# Notebook: redesigning a nanobody against an IrrE N-terminal-like domain

The target was an IrrE N-terminal-like domain-containing protein from Eubacteriales, and the binder was a nanobody of 119 residues. Both chains were numbered sequentially from their first residue, so the nanobody numbers do not follow an antibody scheme.

Target sequence: MIPTDKLEFICRKCHIIKEFAPLPESILGYYYCDGNYYVILINESIRDDEKLYRCVLAEEIGHYRTTIGDITPRKYMCYRDRLTVDKKEHLALRWATDFMVPTGMLIDTLREWLQPTLDGLVEYFQVTKEFMLHKLRFMSKQNCLWDIDGKRSLYLANFPSVHIYERI

Starting nanobody sequence: QVQLQESGGGLVQAGGSLRLSCAASGSISSFDLLGWYRQAPGKLRELVAAIDSDGRLTYADSVKGRFTISRDNAKNTVYLQMNSLKAEDTAVYYCNAFRERDNGADDYWGQGTQVTVSS

Structure prediction before any mutation:
């Protein structure tokens, strides 16, 4: 599991202003940049929801990481009940899920478990179920079959159906 | 590849002190963040103390004023001085070295050292 202080360190290192703010209930997080200032606002209502806070902050940092170098002003909202993921959100989420749920660590975790479950992954990585599903979706687009330990493989070709196959 | 090895853990009475050491197999000066984390049985691993490349120190509220993180770049070693130990400080303590890369991060962990505080 990637500790939360790593995300907060990135904000300090990159001079990103991160604050909790009273945002509308429909907005979990907000990213703004104009080439001189980089701002992340997190809805104060999720301050104590650690899994959700971690995922939202990671996505907003993902907007920073996937747009750095372009001085065009921009802003992005992370909505509570978004129905689809657009291109900009896709790029930010790809970065965020790779950072919070590194593929190597995910495979190592599956290797250590006799009966891996999605809920077990969610609890180990301390992310939301939706966030973990985004990670698995990105993995499915890279490869349909992921080796775990030479005997078992993670099969993603029918995502959102996720299977572990055992080879005889 | 950097290997981290913790030492200095053990059994100590409440109110006592321990000094943990973390020896790195390579230079620690290139890391963005060096830190100590702890994990008690059935709990999540939590930050105890960290020092960044600018020398900024971060402490968990539960250890402020009692614990001190420091580093010795010449010896490639990170220290945690733990004073006024309490039963709730009982945990496995892990050394961590973190560096962000353009495409991912280097996140090295030691094997951990047990600290047990008896009443």
């Amino acid at each position: 599991m990637i500790p939360t202080d790593k995300l907060e360190f990135i904000c300090r290192k990159c001079h990103i202003i991160k604050e909790f703010a009273p945002l509308p209930e429909s907005i979990l997080g907000y990213y703004y940049c104009d080439g001189n200032y980089y701002v992340i606002l997190i809805n104060e209502s999720i301050r104590d929801d650690e899994k959700l806070y971690r995922c939202v902050l990671a996505e907003e940092i993902g907007h920073y990481r996937t747009t750095i170098g372009d001085i065009t002003p921009r802003k992005y909202m992370c909505y509570r009940d978004r129905l689809t993921v657009d291109k900009k959100e896709h790029l930010a989420l790809r970065w965020a899920t790779d950072f919070m749920v590194p593929t190597g660590m995910l495979i190592d975790t599956l290797r250590e478990w006799l009966q891996p479950t999605l809920d077990g992954l969610v609890e180990y990585f301390q992310v939301t179920k939706e966030f973990m599903l985004h990670k698995l979706r990105f993995m499915s687009k890279q490869n349909c079959l992921w080796d775990i330990d030479g005997k078992r493989s993670l099969y993603l070709a029918n995502f959102p159906s996720v299977h572990i196959y055992e080879r005889i | 590849q950097v290997q981290l090895q913790e030492s200095g853990g053990g059994l100590v009475q409440a109110g006592g002190s321990l000094r943990l050491s973390c020896a790195a197999s390579g230079s620690i000066s290139s890391f963005d963040l060096l830190g100590w984390y702890r994990q008690a049985p059935g709990k999540l691993r939590e930050l105890v103390a960290a020092i960044d490349s600018d020398g900024r120190l971060t402490y968990a509220d539960s250890v402020k004023g009692r614990f001190t993180i420091s580093r010795d770049n010449a010896k490639n070693t990170v220290y945690l001085q733990m004073n006024s130990l309490k039963a709730e400080d009982t945990a496995v303590y892990y050394c961590n070295a973190f560096r962000e890369r353009d495409n991912g991060a280097d996140d090295y962990w030691g094997q951990g050292t047990q600290v047990t505080v008896s009443s």

Every structure here, and every gain, loss or lack of change, was computed, not measured at the bench.

The starting nanobody was modelled against a helical face of the target bearing Asp5, Lys6, Phe9, Ile10, Arg12 and Lys13, with Arg65 and Phe99 nearby and Pro3 in a loop at the edge. This surface mixed exposed aromatic rings with many positive charges. On the binder, Leu33 (CDR1) and Phe98 (CDR3) covered Phe9, while Asp32, Glu100 and Asp107 paired with basic target residues. Framework residue Tyr37 hydrogen-bonded to Asp5 and Lys6. Arg56 (CDR2) lay against the target's Arg12, placing two like charges close together.

Each variant was compared with the parent sequence, meaning the best design up to that point. Its substitutions were carried forward only if it was predicted to do better.

## 1. L33K, D52G and R101Q

Due to L33K, D52G and R101Q, the interaction was predicted to be severely undermined, and the parent sequence was kept. Leu33 in CDR1 had covered the target's Phe9, Asp52 in CDR2 had only grazed Phe9 and Arg12, and Arg101 in CDR3 had no lasting contact. The model could not place the variant reliably. A likely factor was charge: Lys33 brought a positive group to a surface already rich in lysine and arginine, while D52G removed a negative one. The three effects could not be separated.

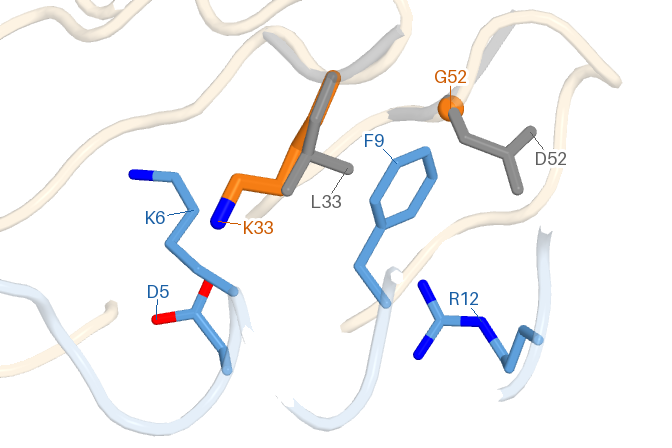
L33K and D52G laid onto the earlier design's pose, with the old side chains in gray, the new ones in orange, and target residues Asp5, Lys6, Phe9 and Arg12 in blue. Each close-up shows one of several predicted models, with close polar atoms joined by dashes; some don't hold up in repeat predictions, and the text doesn't count them.

## 2. T58P and N96R

Once T58P and N96R were made, the interaction with the target was predicted to be greatly weakened; neither was carried forward. Asn96 in CDR3 had hydrogen-bonded to the target's Lys6, whereas Thr58 in CDR2 had made only slight contact with Arg12. No dependable placement emerged for the variant. Arg96 would probably have been repelled by Lys6, though the proline at 58 may have contributed too.

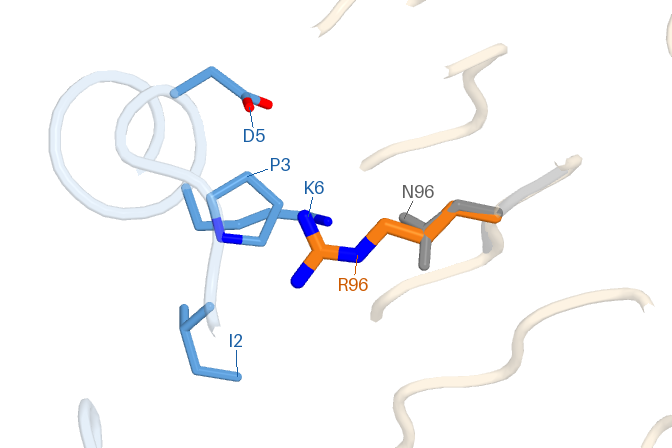
N96R laid onto the earlier design's pose, near target residues Ile2, Pro3, Asp5 and Lys6.

## 3. L33N, F98L and D102E

Mutant: L33N, F98L and D102E; predicted classification: strongly affinity-reducing. The parent sequence stood. Leu33 had rested on Phe9, and Phe98 had sat among Lys6, Phe9 and Phe99 of the target; Asp102 had touched nothing consistently. With all three changed, the modelled complex was too uncertain to interpret. Asn33 was polar where the target offered an aromatic ring, and Leu98 was greasy but lacked a ring of its own, so weaker hydrophobic cover is a plausible reason.

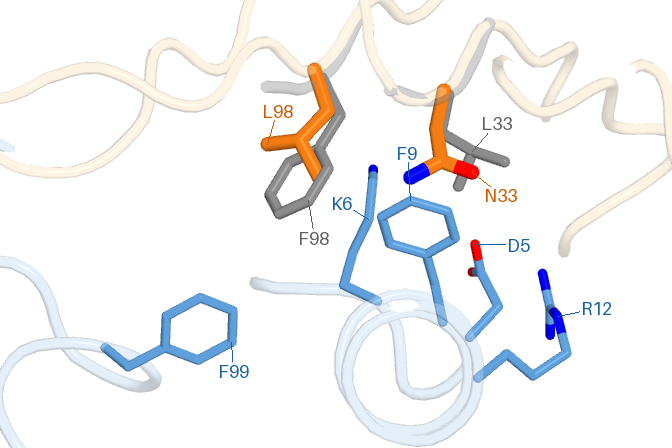
F98L and L33N laid onto the earlier design's pose, with target residues Asp5, Lys6, Phe9, Arg12 and Phe99.

## 4. D32Y, R56W and A105T

With D32Y, R56W and A105T, the binder was predicted to bind the target much less tightly, so the parent sequence was unchanged. Asp32 in CDR1 had touched Phe9 and formed a salt bridge with the target's Lys13. Arg56 had lain against Arg12, and Ala105 in CDR3 had brushed Phe99. The variant had no trustworthy pose. Tyr32 could offer an aromatic ring to Phe9 but no negative charge to Lys13, which may have mattered. R56W removed an apparent charge clash, yet that did not rescue the combination.

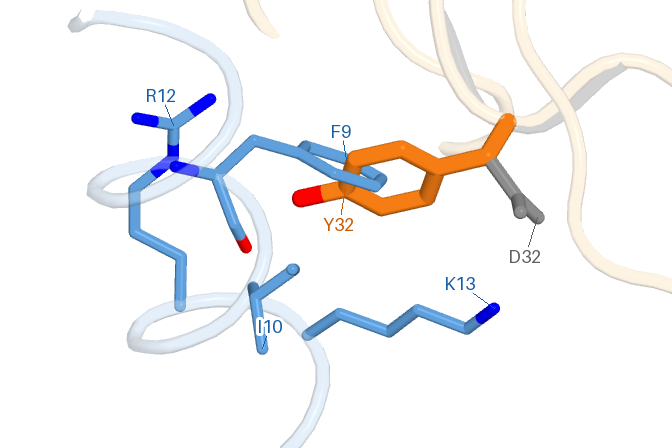
D32Y laid onto the earlier design's pose, with target residues Phe9, Ile10, Arg12 and Lys13.

## 5. R56Y, N96Q and D102P

R56Y, N96Q and D102P within the binding region of the binder were predicted to disfavor binding to the target strongly, and none was retained. Asn96 had supplied the hydrogen bond to Lys6, Arg56 had lain beside Arg12, and Asp102 had been free of steady contact. The new interface could not be modelled with confidence. Gln96 kept the amide group of asparagine but was longer, which may have disturbed the fit at Lys6. Proline at 102 could also have stiffened CDR3, so the cause remained open.

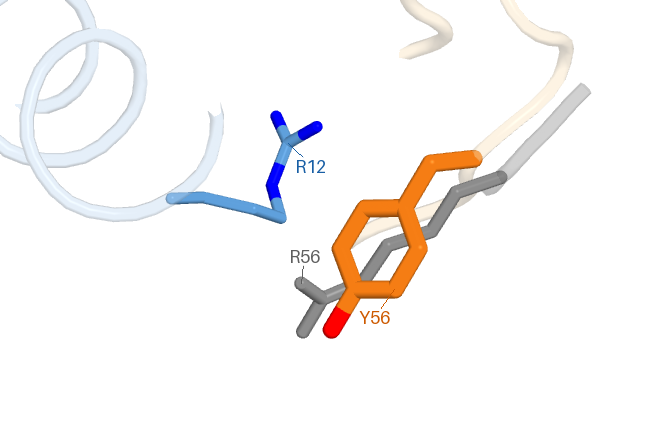
R56Y in CDR2, with target residue Arg12.

## 6. F98D and E100D

Due to F98D and E100D, the interaction was predicted to be badly undermined, and the parent sequence remained in place. Phe98 had covered Lys6, Phe9 and Phe99, while Glu100 had touched Ile10 and formed salt bridges with Lys13 and Arg65. Placement of the variant was unreliable. Asp98 could have suited Lys6, but it was a poor match for two target phenylalanines. Asp100 kept the charge on a shorter side chain. Loss of the aromatic residue is a reasonable suspect, though not an isolated one.

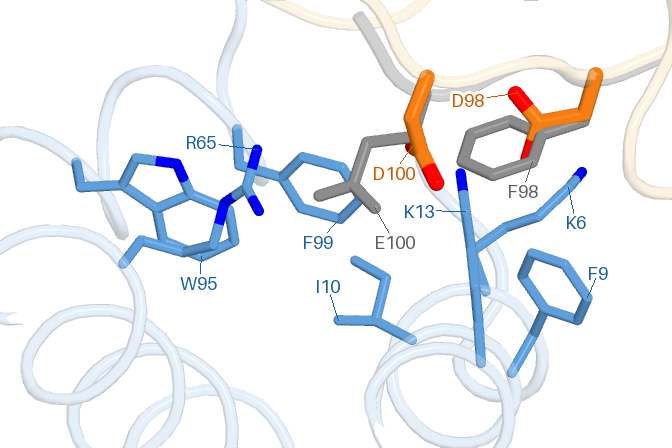
E100D and F98D laid onto the earlier design's pose, with target residues Lys6, Phe9, Ile10, Lys13, Arg65, Trp95 and Phe99.

## 7. D32S, L33R and D52E

Once D32S, L33R and D52E were made, the interaction with the target was predicted to be heavily undermined, and all three were dropped. Asp32 had paired with Lys13, Leu33 had covered Phe9, and Asp52 had only skimmed Phe9 and Arg12. The computed complex gave no firm arrangement. Ser32 lost a negative charge and Arg33 added a positive one, an unfavorable shift beside Lys6, Arg12 and Lys13. D52E preserved its charge, but its own effect was hidden by the others.

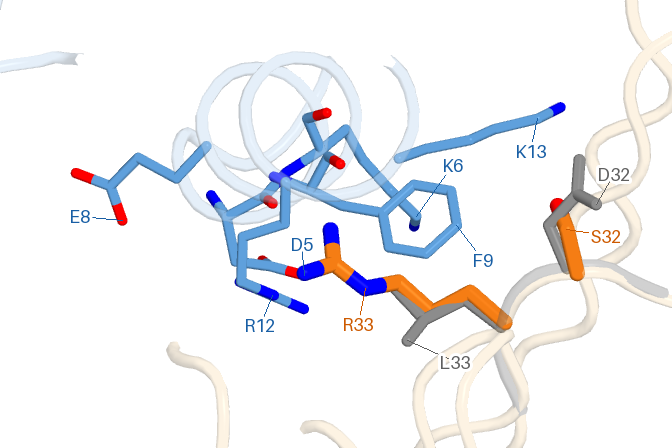
L33R and D32S laid onto the earlier design's pose, with target residues Asp5, Lys6, Glu8, Phe9, Arg12 and Lys13.

## 8. D52Y, R56L and E100G

Mutant: D52Y, R56L and E100G; predicted classification: strongly affinity-reducing. The parent sequence was kept. Glu100 had bridged to Lys13 and Arg65 of the target, Arg56 had lain near Arg12, and Asp52 had made only marginal contact. No pose could be trusted for the variant. Gly100 had no side chain with which to pair with the basic residues, probably a serious loss, but the two CDR2 substitutions may have shared in it.

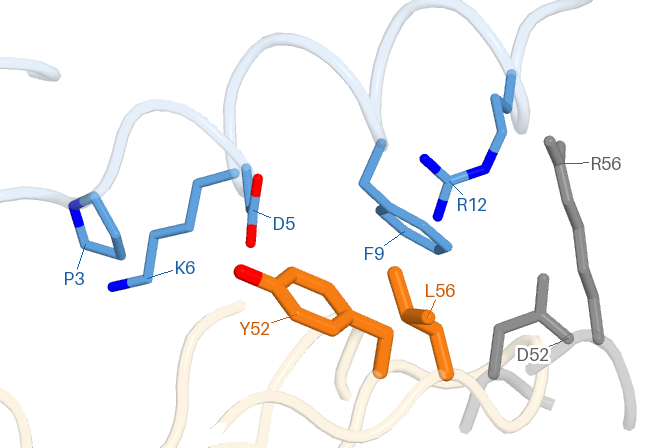
D52Y and R56L in CDR2, with target residues Pro3, Asp5, Lys6, Phe9 and Arg12.

## 9. F98I and D102S

With F98I and D102S, the binder was predicted to bind the target far less tightly, and the parent sequence was retained. Phe98 had been in contact with Lys6, Phe9 and Phe99, while Asp102 had no steady partner. The model failed to settle on an interface. Ile98 remained hydrophobic but was not aromatic, so it may have covered the target's rings less well. D102S could not be excluded as a contributor.

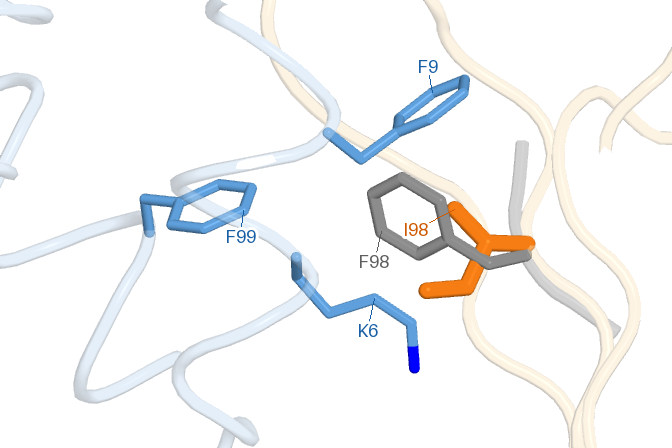
F98I laid onto the earlier design's pose, with target residues Lys6, Phe9 and Phe99.

## 10. L33G and S53N

L33G and S53N within the binding region of the binder were predicted to favor binding to the target, and both were carried forward into a new parent sequence. Leu33 had covered Phe9, whereas Gly33 only grazed it. Ser53 in CDR2 had no steady contact; Asn53 now lay against Lys13. Elsewhere, Ala50 reached Phe9, Phe98 reached Ile10, and Asp52 formed a salt bridge with Arg12. Against this, Asp32 lost Phe9 and Tyr37 lost Asp5. The new polar and charged contacts may have outweighed the lost hydrophobic cover, but the two substitutions were not tested apart.

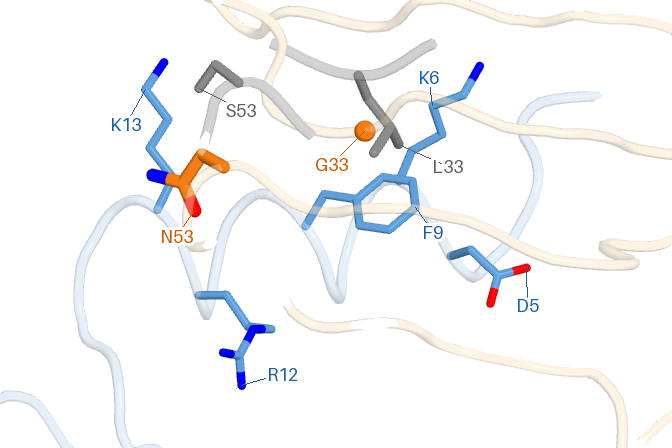
L33G and S53N, with target residues Asp5, Lys6, Phe9, Arg12 and Lys13.

## 11. D102R

Due to D102R, the interaction was predicted to be drastically undermined, and the substitution was not kept. In this parent sequence, Asp102 formed a salt bridge with the target's Arg65, and its backbone also hydrogen-bonded to that residue. The variant could not be placed convincingly. As the only change, D102R accounted for the result in this setting: it replaced an attraction to Arg65 with a likely repulsion.

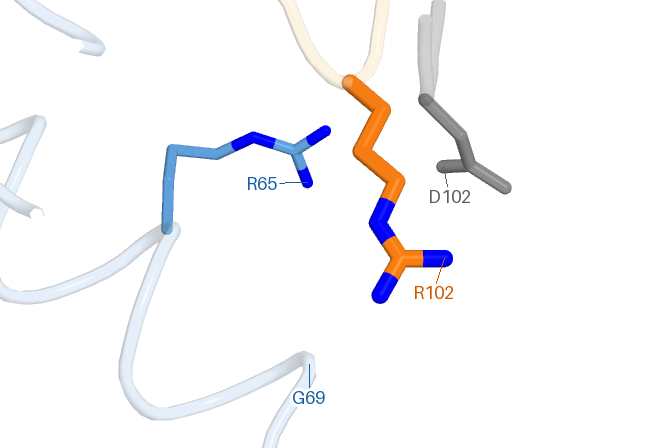
D102R in CDR3, with target residues Arg65 and Gly69.

## 12. T58Y

Once T58Y was made, the interaction with the target was predicted to be greatly weakened, leaving the parent sequence as it was. Thr58 had no steady contact here, so no known partner was lost. The variant's pose was too uncertain to show what Tyr58 did. The bulkier side chain may not have fitted this arrangement, but the contacts alone did not explain the drop.

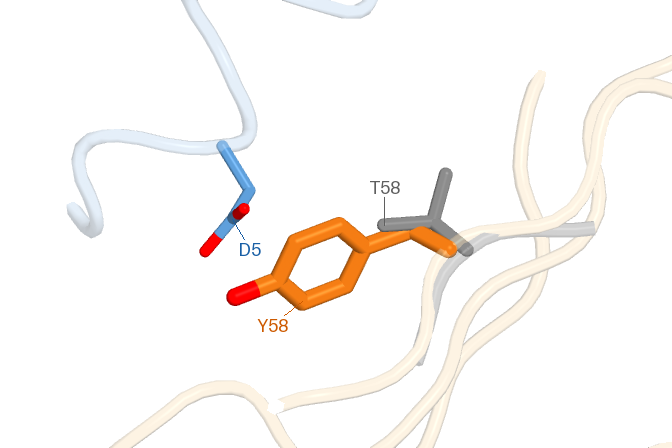
T58Y laid onto the earlier design's pose, with target residue Asp5.

## 13. G33L, D102R and N103S

Mutant: G33L, D102R and N103S; predicted classification: affinity-neutral. The parent sequence was therefore kept. Leu33 covered Lys6 and Phe9, where Gly33 had only grazed Phe9. Arg102 gave up both links to Arg65 and merely skimmed Trp95, while Ser103 gained a hydrogen bond to Asp98. Tyr37 regained Asp5 and Asp32 regained Phe9, but Asp32 and Asn53 lost Lys13, and Ala50 lost Phe9. Better hydrophobic cover may have offset the lost charge pairing. D102R was evidently tolerated in this company.

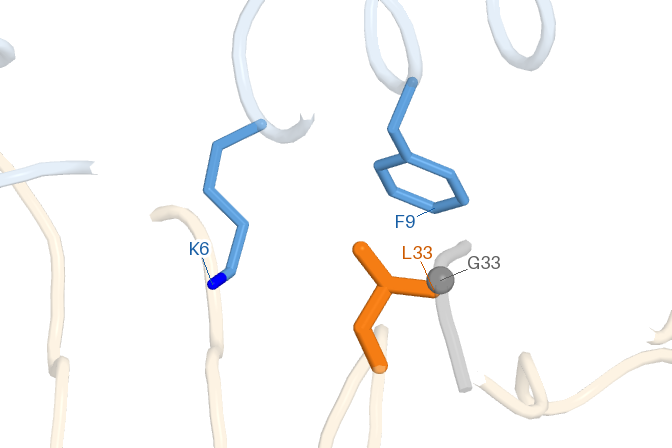
G33L in CDR1, with target residues Lys6 and Phe9.

## 14. G33L, T58Y and D102R

With G33L, T58Y and D102R, the binder was predicted to bind the target more tightly, and all three were carried forward. Leu33 again covered Lys6 and Phe9, and Tyr58, replacing a threonine without steady contact, now lay on Phe9. Arg102 lost Asp102's links to Arg65 and only skimmed Trp95. The whole pose shifted: Tyr37 regained Asp5 and Asp52 reached Phe9, while Asp32 lost Lys13 and Leu44 lost Gln126. Extra aromatic and hydrophobic cover of Phe9 is the likeliest reason, though the gain belonged to the combination.

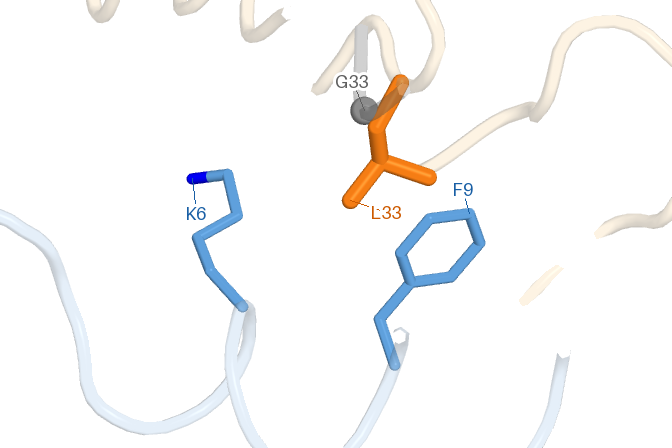
G33L, with the old binder laid onto the new pose, and target residues Lys6 and Phe9.

## 15. R56V

R56V within the binding region of the binder was predicted to favor binding to the target, and it was carried forward. Neither Arg56 in the parent sequence nor Val56 in the variant had a steady target contact, so the contacts did not explain the gain. Removing a positive charge near a basic surface may have helped at a distance, but this is only a possibility.

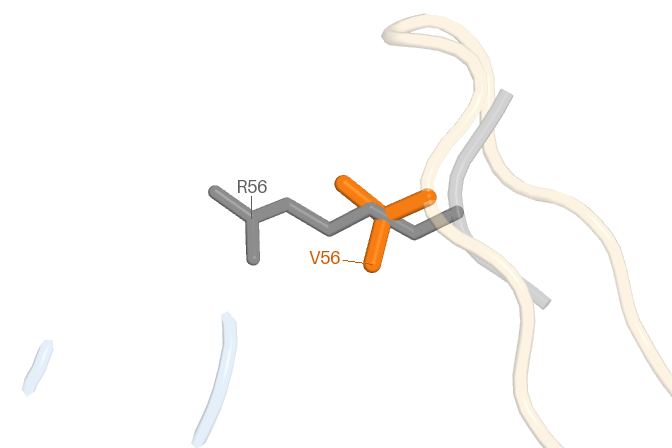
R56V in CDR2, with no target residue close enough to be drawn.

## The final design

The last variant was the best overall, predicted to bind far better than the starting nanobody, with a confidently modelled interface. It differed from the start by S53N, R56V, T58Y and D102R; position 33 had passed through glycine and returned to leucine.

Final nanobody sequence: QVQLQESGGGLVQAGGSLRLSCAASGSISSFDLLGWYRQAPGKLRELVAAIDNDGVLYYADSVKGRFTISRDNAKNTVYLQMNSLKAEDTAVYYCNAFRERRNGADDYWGQGTQVTVSS

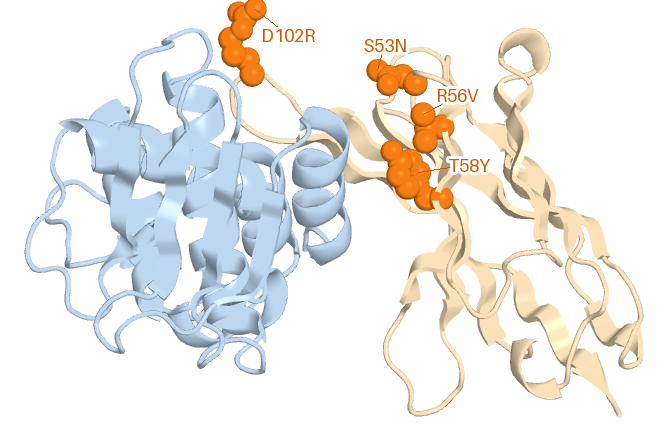
The whole final complex, with the target in pale blue, the binder in pale orange, and the side chains that differ from the start as orange spheres.

## What this target wants from a binder

The predictions favor hydrophobic and aromatic cover of the target's Phe9 and Phe99, surrounded by acidic and polar groups for its basic residues. In the final model, Leu33 and Tyr58 covered Phe9, and Phe98 covered Phe99. Leucine is the safest choice at 33: glycine was accepted once, alongside S53N, while lysine, arginine and asparagine appeared only in failed combinations. Phenylalanine is best kept at 98, since leucine, isoleucine and aspartate all fell in failed combinations.

Negative charge belongs at 52, 54, 100 and 107, where the final acids paired with Lys13, Arg65 or Lys6. Asparagine suits 96 and 53, hydrogen-bonding to Lys6 and Lys13; arginine and glutamine at 96 came only with losses. Tyr37 is worth preserving for its hydrogen bonds to Asp5 and Lys6.

Added positive charge near Lys6, Arg12, Lys13 and Arg65 is best avoided, with one caveat. Arg102 failed alone but was accepted alongside Leu33. Tyr58 likewise failed alone and succeeded with Leu33 and Arg102, so both depend on context. Valine at 56 was favored in the final setting, for reasons the contacts leave unclear.